# Designing a minibinder against a DUF4254 protein

The target is a DUF4254 domain-containing protein from Actinomycetes.

Target sequence: MPLHAASRLASHHREQWAAETISRDPAADDHVVAAAKRSIDRLNATRVALIGEIDSWVEQVIRPPGGAPLHTETIGSVVDRLAIAWVRWRRFSETAQLGPSEVDPSVALQQYTELTEAFDTLVLDIHEGRRRIPHWRTLKSYREPR

Starting binder: MDEKTRRKLRYFILYLLYEAIYLSEEIKKASPEEKEKKIRKIIKKFRKKFGFEDEEEAYEVLRDFFDNV

The predicted pose of the binder on its target:
Amino acid sequence: MPLHAASRLASHHREQWAAETISRDPAADDHVVAAAKRSIDRLNATRVALIGEIDSWVEQVIRPPGGAPLHTETIGSVVDRLAIAWVRWRRFSETAQLGPSEVDPSVALQQYTELTEAFDTLVLDIHEGRRRIPHWRTLKSYREPR
Amino acid sequence: MDEKTRRKLRYFILYLLYEAIYLSEEIKKASPEEKEKKIRKIIKKFRKKFGFEDEEEAYEVLRDFFDNV
Repeated sequence: MPLHAASRLASHHREQWAAETISRDPAADDHVVAAAKRSIDRLNATRVALIGEIDSWVEQVIRPPGGAPLHTETIGSVVDRLAIAWVRWRRFSETAQLGPSEVDPSVALQQYTELTEAFDTLVLDIHEGRRRIPHWRTLKSYREPR
Repeated sequence: MDEKTRRKLRYFILYLLYEAIYLSEEIKKASPEEKEKKIRKIIKKFRKKFGFEDEEEAYEVLRDFFDNV
């Protein structure tokens, strides 16, 4: 079910945000940083699988007419980008609640909102046959593509 | 279910993909009334953008997702 894969991408990116923060912490000892980097590798494999689950569903059920202009990204890739933007907005909002900071949650919200509006337009264009989605590639890894 | 309705539901699910990003967090602790309000708001937005008339099937898709997050 692609809705569950999209929901899991959000929790995935919350985890990835935490691991990336640790991996870049200049005060963390090398052992902690190395563990965070291994965690990021595992998280990237999960992310690719979730994107692939969405794309497999789209390929099976959405068949736009040939000849429509091609969009540059798959649906799973676009949803992944939306999940990143949403997590970024939420994290900036949390940081701003803790006190003065250089992050601006309102800009992050605007960026997320603009992406959701673009997604709505993409879905409408696909529905109306004005755009089609690439099916040939969603890979993030060159290892064991089974 | 007929093919026309099945096609519309596929596009409804496609439209819902970004909503699914944030809904699981908001729904876990939502009251039945709050869930109902969110379902109706999403369907209303979709109707406005896509002219979707098959609200019963769309409601069941959202209800099933909400019950299984």

All structures and outcomes here are computed predictions, not laboratory measurements.

## Beside target Trp57 and Val61

Problem: Ile13, on the binder's first helix, rests against target Leu3 and Trp57. What does Ile13→Lys do?

Solution: The variant is predicted to bind far worse. Lysine keeps the Trp57 contact but loses Leu3, and its charge probably suits this greasy patch poorly.

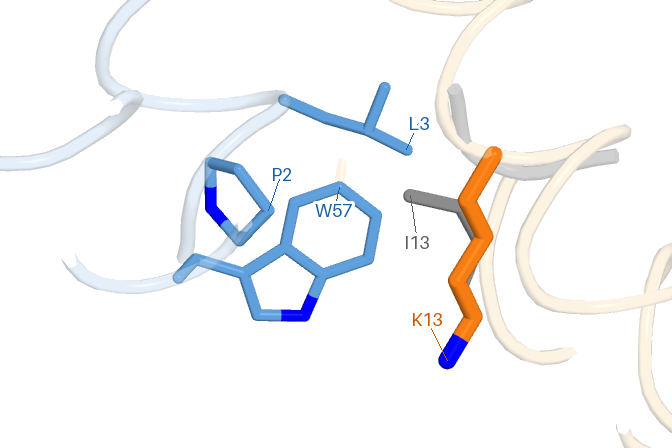
Ile13→Lys, with the old side chain gray, the new one orange, and target Pro2, Leu3 and Trp57 blue. Throughout, dashed lines are the polar contacts of just the one model drawn; the text follows the consensus of the predictions, so the two can differ.

Problem: One turn away, binder Arg10 leans on target Val61. Does Arg10→Lys matter?

Solution: Predicted binding is about the same. Lysine also reaches Val61, suggesting that either side chain's carbon stem will serve.

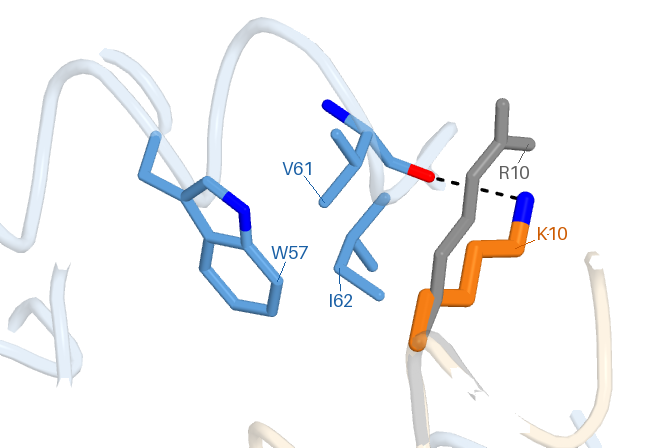
Arg10→Lys beside target Trp57, Val61 and Ile62.

## The binder's third helix

Problem: Binder Asn68 only grazes target His4. What comes of Asn68→Met?

Solution: The prediction hardly moves. Methionine stays just as peripheral, though binder Ser24 loses its hydrogen bond to target Ser7.

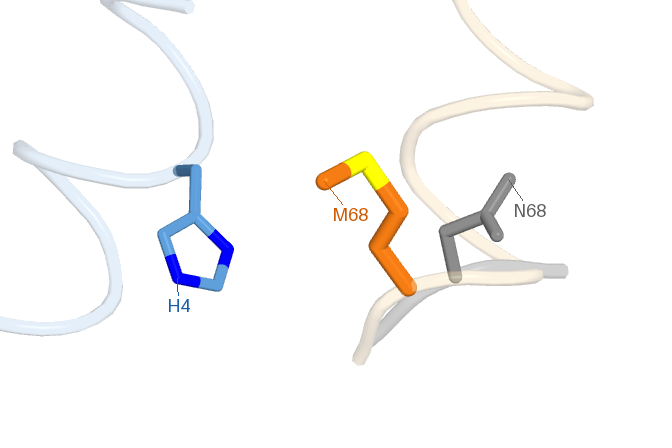
Asn68→Met near target His4.

Problem: Binder Phe65 covers target Leu3, His4 and Ser7. How does Phe65→Ile fare?

Solution: It is predicted to bind far worse, and the binder cannot be placed reliably. A compact, branched side chain may be unable to replace the broad ring.

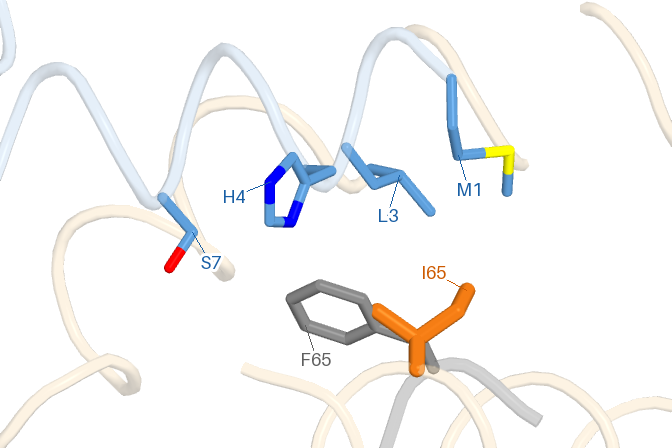
Phe65→Ile with target Met1, Leu3, His4 and Ser7.

## Along the binder's first helix

Problem: Binder Leu16 touches target Leu3, binder Tyr18 lies on target Thr116 and Phe119, and binder Ser24 hydrogen-bonds to target Ser7. What happens with Leu16→Lys, Tyr18→Trp and Ser24→Asp together?

Solution: Predicted binding is far worse, with no trustworthy arrangement of the complex. The new charges or the larger ring could be responsible, but their effects cannot be separated.

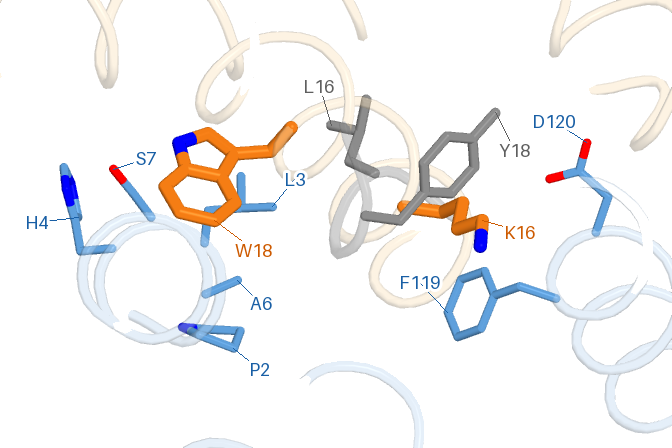
Tyr18→Trp and Leu16→Lys, overlaid on the earlier pose, with target Leu3, Ser7, Phe119 and Asp120.

Problem: Binder Leu14 nestles among target Trp57, Ile75 and Val123. What about Leu14→Tyr?

Solution: This variant is predicted to bind far worse and finds no convincing position on the target. Tyrosine is probably too bulky for this hydrophobic pocket, and its hydroxyl may be costly to bury.

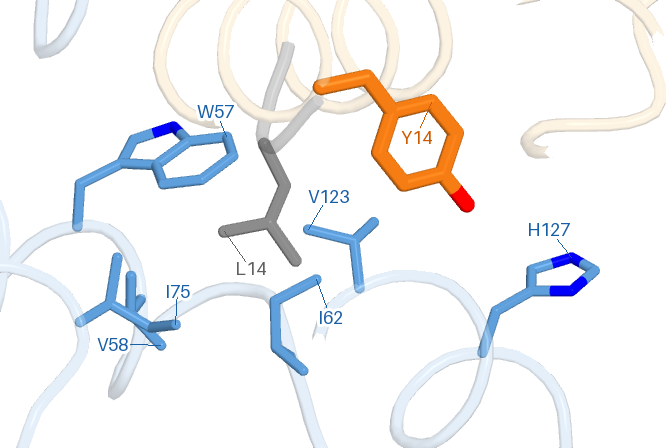
Leu14→Tyr, overlaid on the earlier pose, among target Trp57, Ile62, Ile75 and Val123.

Problem: Binder Leu16 and Ala20 both meet target Leu3, while binder Tyr22 meets target Trp86. How do Leu16→Met, Ala20→Tyr and Tyr22→Ile combine?

Solution: The combination is predicted to bind far worse. Met16 only brushes Leu3, Tyr20 touches Leu3 and target Ser7, and Ile22 keeps Trp86. Crowding where the small alanine sat is plausible, but no variant isolates it.

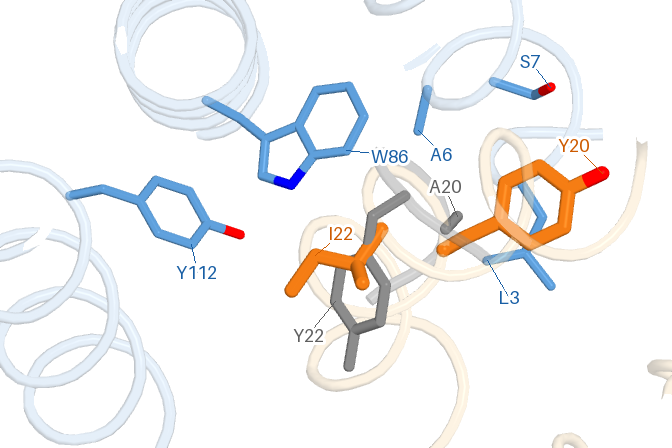
Ala20→Tyr and Tyr22→Ile with target Leu3, Ser7 and Trp86.

Problem: The working design, still the starting sequence, has Ile13 against target Leu3 and Trp57. What does Ile13→Phe do?

Solution: Binding is predicted to be far worse. Both contacts survive and hydrogen bonds appear elsewhere, so the contacts do not explain the loss. Together with the lysine result, this suggests that isoleucine's shape matters as well as its greasiness.

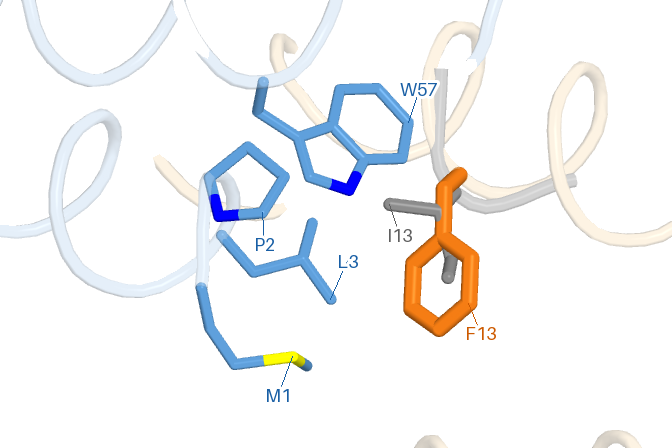
Ile13→Phe beside target Met1, Pro2, Leu3 and Trp57.

## Around target Trp86 and Asp120

Problem: Binder Arg10 and Tyr22 contact target Val61 and Trp86 respectively, and Lys49, on the binder's second helix, forms a salt bridge with target Asp120. What follows from Arg10→Lys, Tyr22→Val and Lys49→Arg?

Solution: Predicted binding stays level, so the working design is unchanged. Each replacement keeps its partner, and Arg49 preserves the salt bridge, which may explain the tolerance.

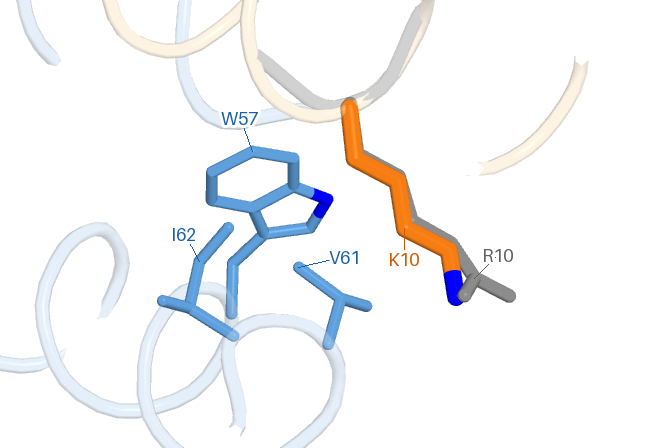
The Arg10→Lys mutation of this variant, near target Trp57, Val61 and Ile62.

Problem: Binder Tyr22 lies against target Trp86. How does Tyr22→Ser fare alone?

Solution: It is predicted to bind better and becomes the working design. Serine still touches Trp86, while binder Tyr18 gains a hydrogen bond to target Asp120 and binder Ser24 loses its bond to target Ser7. A small polar residue may let the helix settle differently.

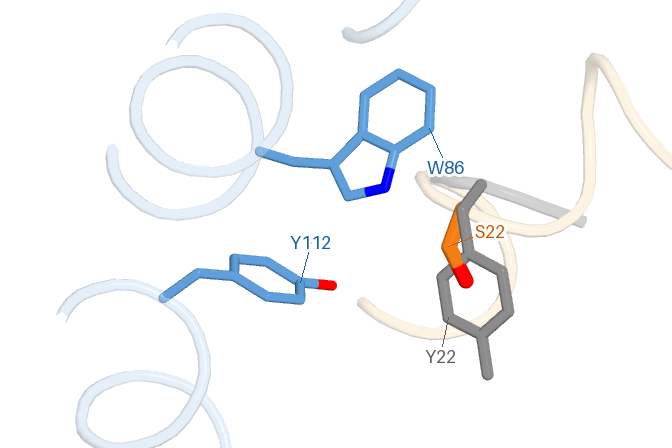
Tyr22→Ser beside target Trp86 and Tyr112.

Problem: Binder Leu17 is surrounded by target Pro2, Leu3, Val79 and Phe119. What is the effect of Leu17→Trp?

Solution: The variant is predicted to bind far worse, and its placement becomes uncertain. Tryptophan's double ring likely overfills a space that leucine fits.

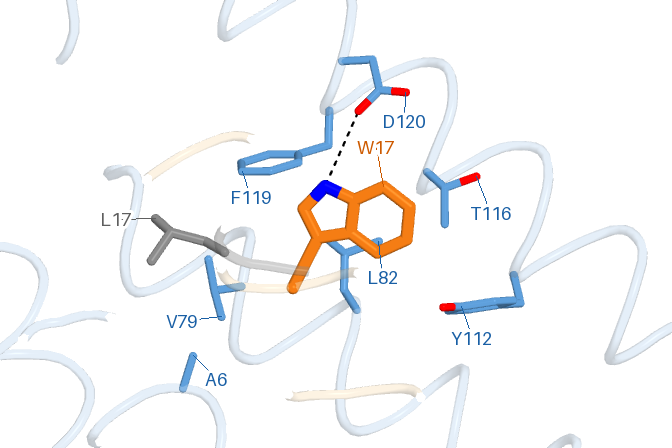
Leu17→Trp with target Ala6, Val79, Leu82 and Phe119.

Problem: Binder Arg7 skims target His127, and binder Tyr15 touches target Val123 and Leu124. Binder Tyr18 lies on target Thr116, Phe119 and Asp120, hydrogen-bonding to the last. What do Arg7→His, Tyr15→Trp and Tyr18→His do?

Solution: They leave predicted binding about the same and are not kept. His7 remains marginal, Trp15 and His18 both hydrogen-bond to Asp120, and His18 retains Phe119. Gains and losses in packing may cancel.

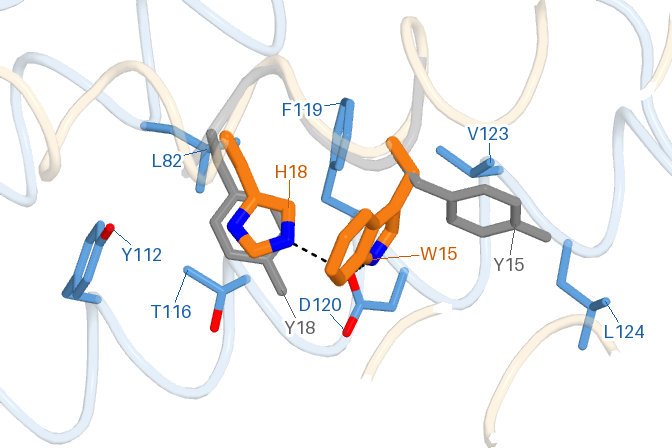
Tyr18→His and Tyr15→Trp with target Thr116, Phe119, Asp120, Val123 and Leu124.

Problem: Binder Leu14 now contacts target Ile62, Ile75 and Val123, binder Leu16 grazes target Leu3, and Phe50, on the binder's second helix, rests on target Asp120. What about Leu14→Ile, Leu16→Met and Phe50→Tyr?

Solution: This variant is predicted to bind better, and all three mutations join Ser22 in the working design. Ile14 trades Ile75 for target Trp57, Met16 stays peripheral, and Tyr50 hydrogen-bonds to Asp120. A hydroxyl should suit that carboxylate better than a bare ring, but no single mutation can take the credit.

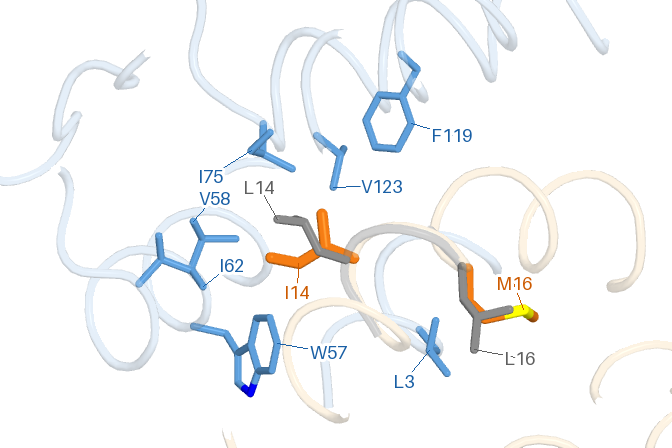
Leu14→Ile and Leu16→Met with target Leu3, Trp57, Ile62, Ile75 and Val123.

## The rim of the interface

Problem: Binder Arg10 now lies across target Trp57 and Val61. What happens when Arg10→Met removes its charge?

Solution: Predicted binding is essentially unchanged, and arginine stays. Methionine keeps both contacts, although binder Arg7 loses a hydrogen bond to target His127. As with lysine, a long side chain seems sufficient.

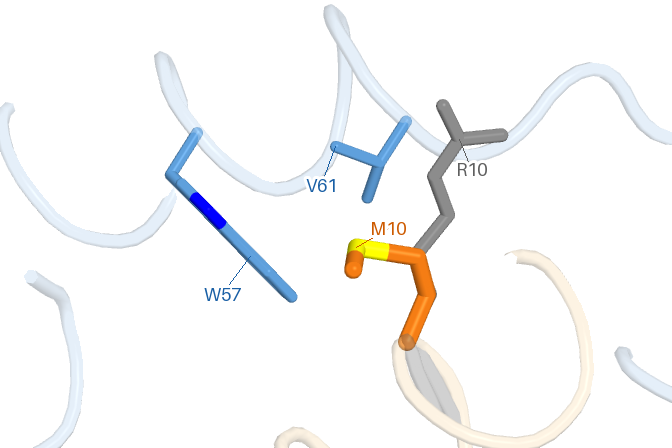
Arg10→Met against target Trp57 and Val61.

Problem: Binder Phe65 still spans target Leu3, His4 and Ser7. How does Phe65→Leu compare?

Solution: It is predicted to bind worse. Leucine loses Ser7, and new contacts from binder Asp64 and Asn68 to His4 do not compensate. Like isoleucine, it probably lacks the ring's reach.

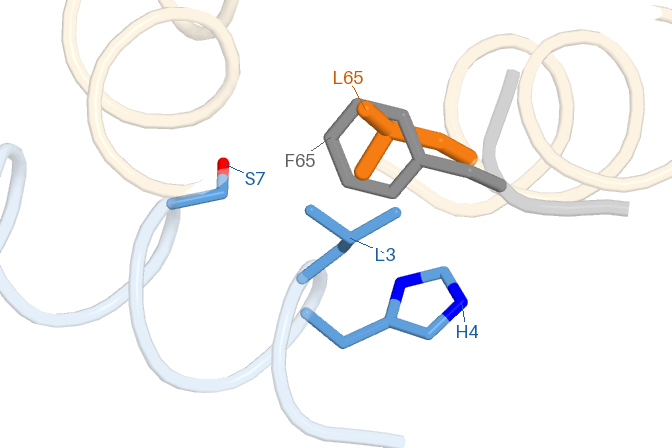
Phe65→Leu with target Leu3, His4 and Ser7.

Problem: Tyr11, on the binder's first helix, sits against target Ile62, Ile126 and His127. What does Tyr11→Ser do?

Solution: Far worse binding is predicted. Serine hydrogen-bonds to His127 but loses both isoleucines, suggesting that the ring's hydrophobic coverage is worth more than the new bond.

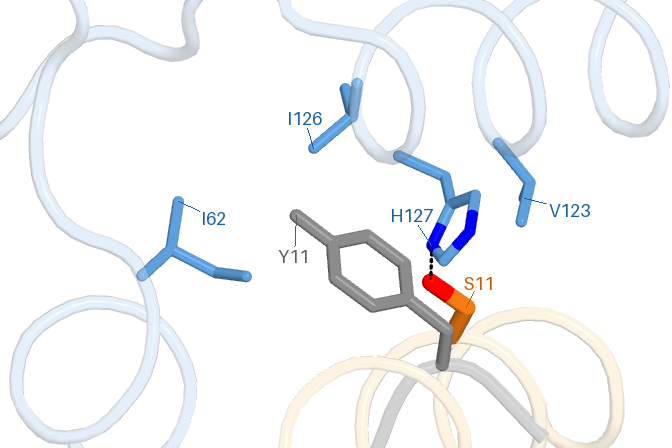
Tyr11→Ser near target Ile62, Val123, Ile126 and His127.

## The hydrophobic center

Problem: Binder Ile14 touches target Trp57, Ile62 and Val123. What comes of Ile14→Phe?

Solution: The variant is predicted to bind worse, despite adding contacts with target Val58 and Ile75. Binder Arg10 loses target Trp57, and binder Tyr11 loses target Ile126. The ring may push these neighbors away, consistent with the tyrosine result here.

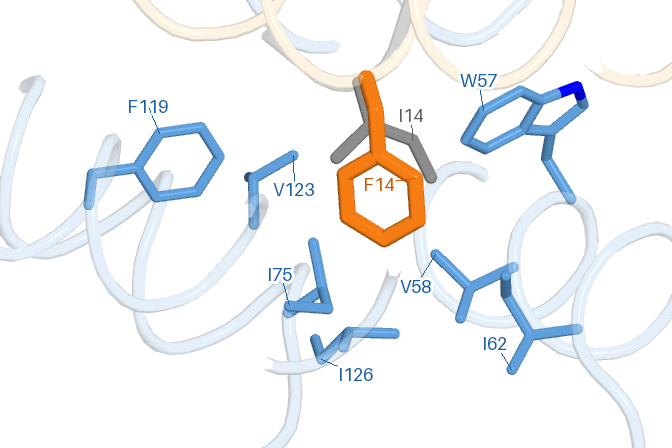
Ile14→Phe among target Trp57, Val58, Ile62, Ile75 and Val123.

Problem: Binder Tyr15 contacts target Asp120 and Val123 and hydrogen-bonds to the backbone of target Leu124. Binder Ile21 sits among target Ala6, Ala10, Leu82, Ala83 and Trp86, while Asp64, on the binder's third helix, brushes target Met1 and His4. How do Tyr15→Ile, Ile21→Tyr and Asp64→Leu fare?

Solution: Together they are predicted to bind far worse, leaving no dependable model of the complex. Crowding at position 21 or removal of the Tyr15 hydroxyl could contribute, but neither is tested alone.

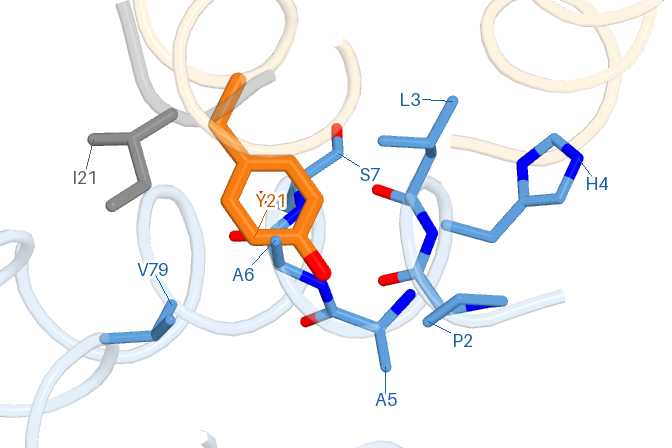
Ile21→Tyr, overlaid on the earlier pose, with target Leu3, Ala6, Ser7 and Val79.

## The whole interface

The best design carries Leu14→Ile, Leu16→Met, Tyr22→Ser and Phe50→Tyr. It is predicted to bind far better than the start, with a confidently modelled interface.

Final binder: MDEKTRRKLRYFIIYMLYEAISLSEEIKKASPEEKEKKIRKIIKKFRKKYGFEDEEEAYEVLRDFFDNV

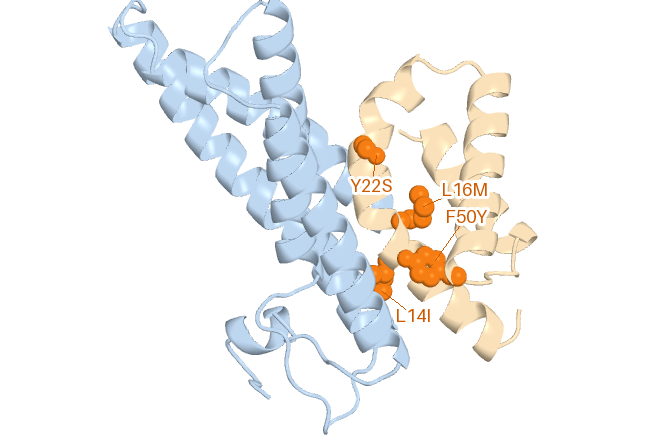
The final complex, with the target pale blue, the binder pale orange and the mutated side chains as orange spheres.

The predictions favor a binder helix with an aliphatic stripe of Ile13, Ile14, Leu17 and Ile21, facing the target's hydrophobic surface from Trp57 to Trp86. On its flanks they favor aromatic rings, with binder Tyr11 over target Ile62 and Ile126, and binder Phe65 over target Leu3, His4 and Ser7.

Target Asp120 is met by hydrogen bonds from binder Tyr18 and Tyr50 and a salt bridge from binder Lys49, while target Arg14 pairs with binder Glu25. Binder position 22 does better with a small serine than with tyrosine, and position 10 accepts long side chains, charged or not.

The predictions argue against aromatic rings at binder positions 13, 14 and 17, lysine at 13, and smaller side chains at 11 and 65. Extra bulk at 20 and 21 is also suspect, though that evidence comes only from combined mutations.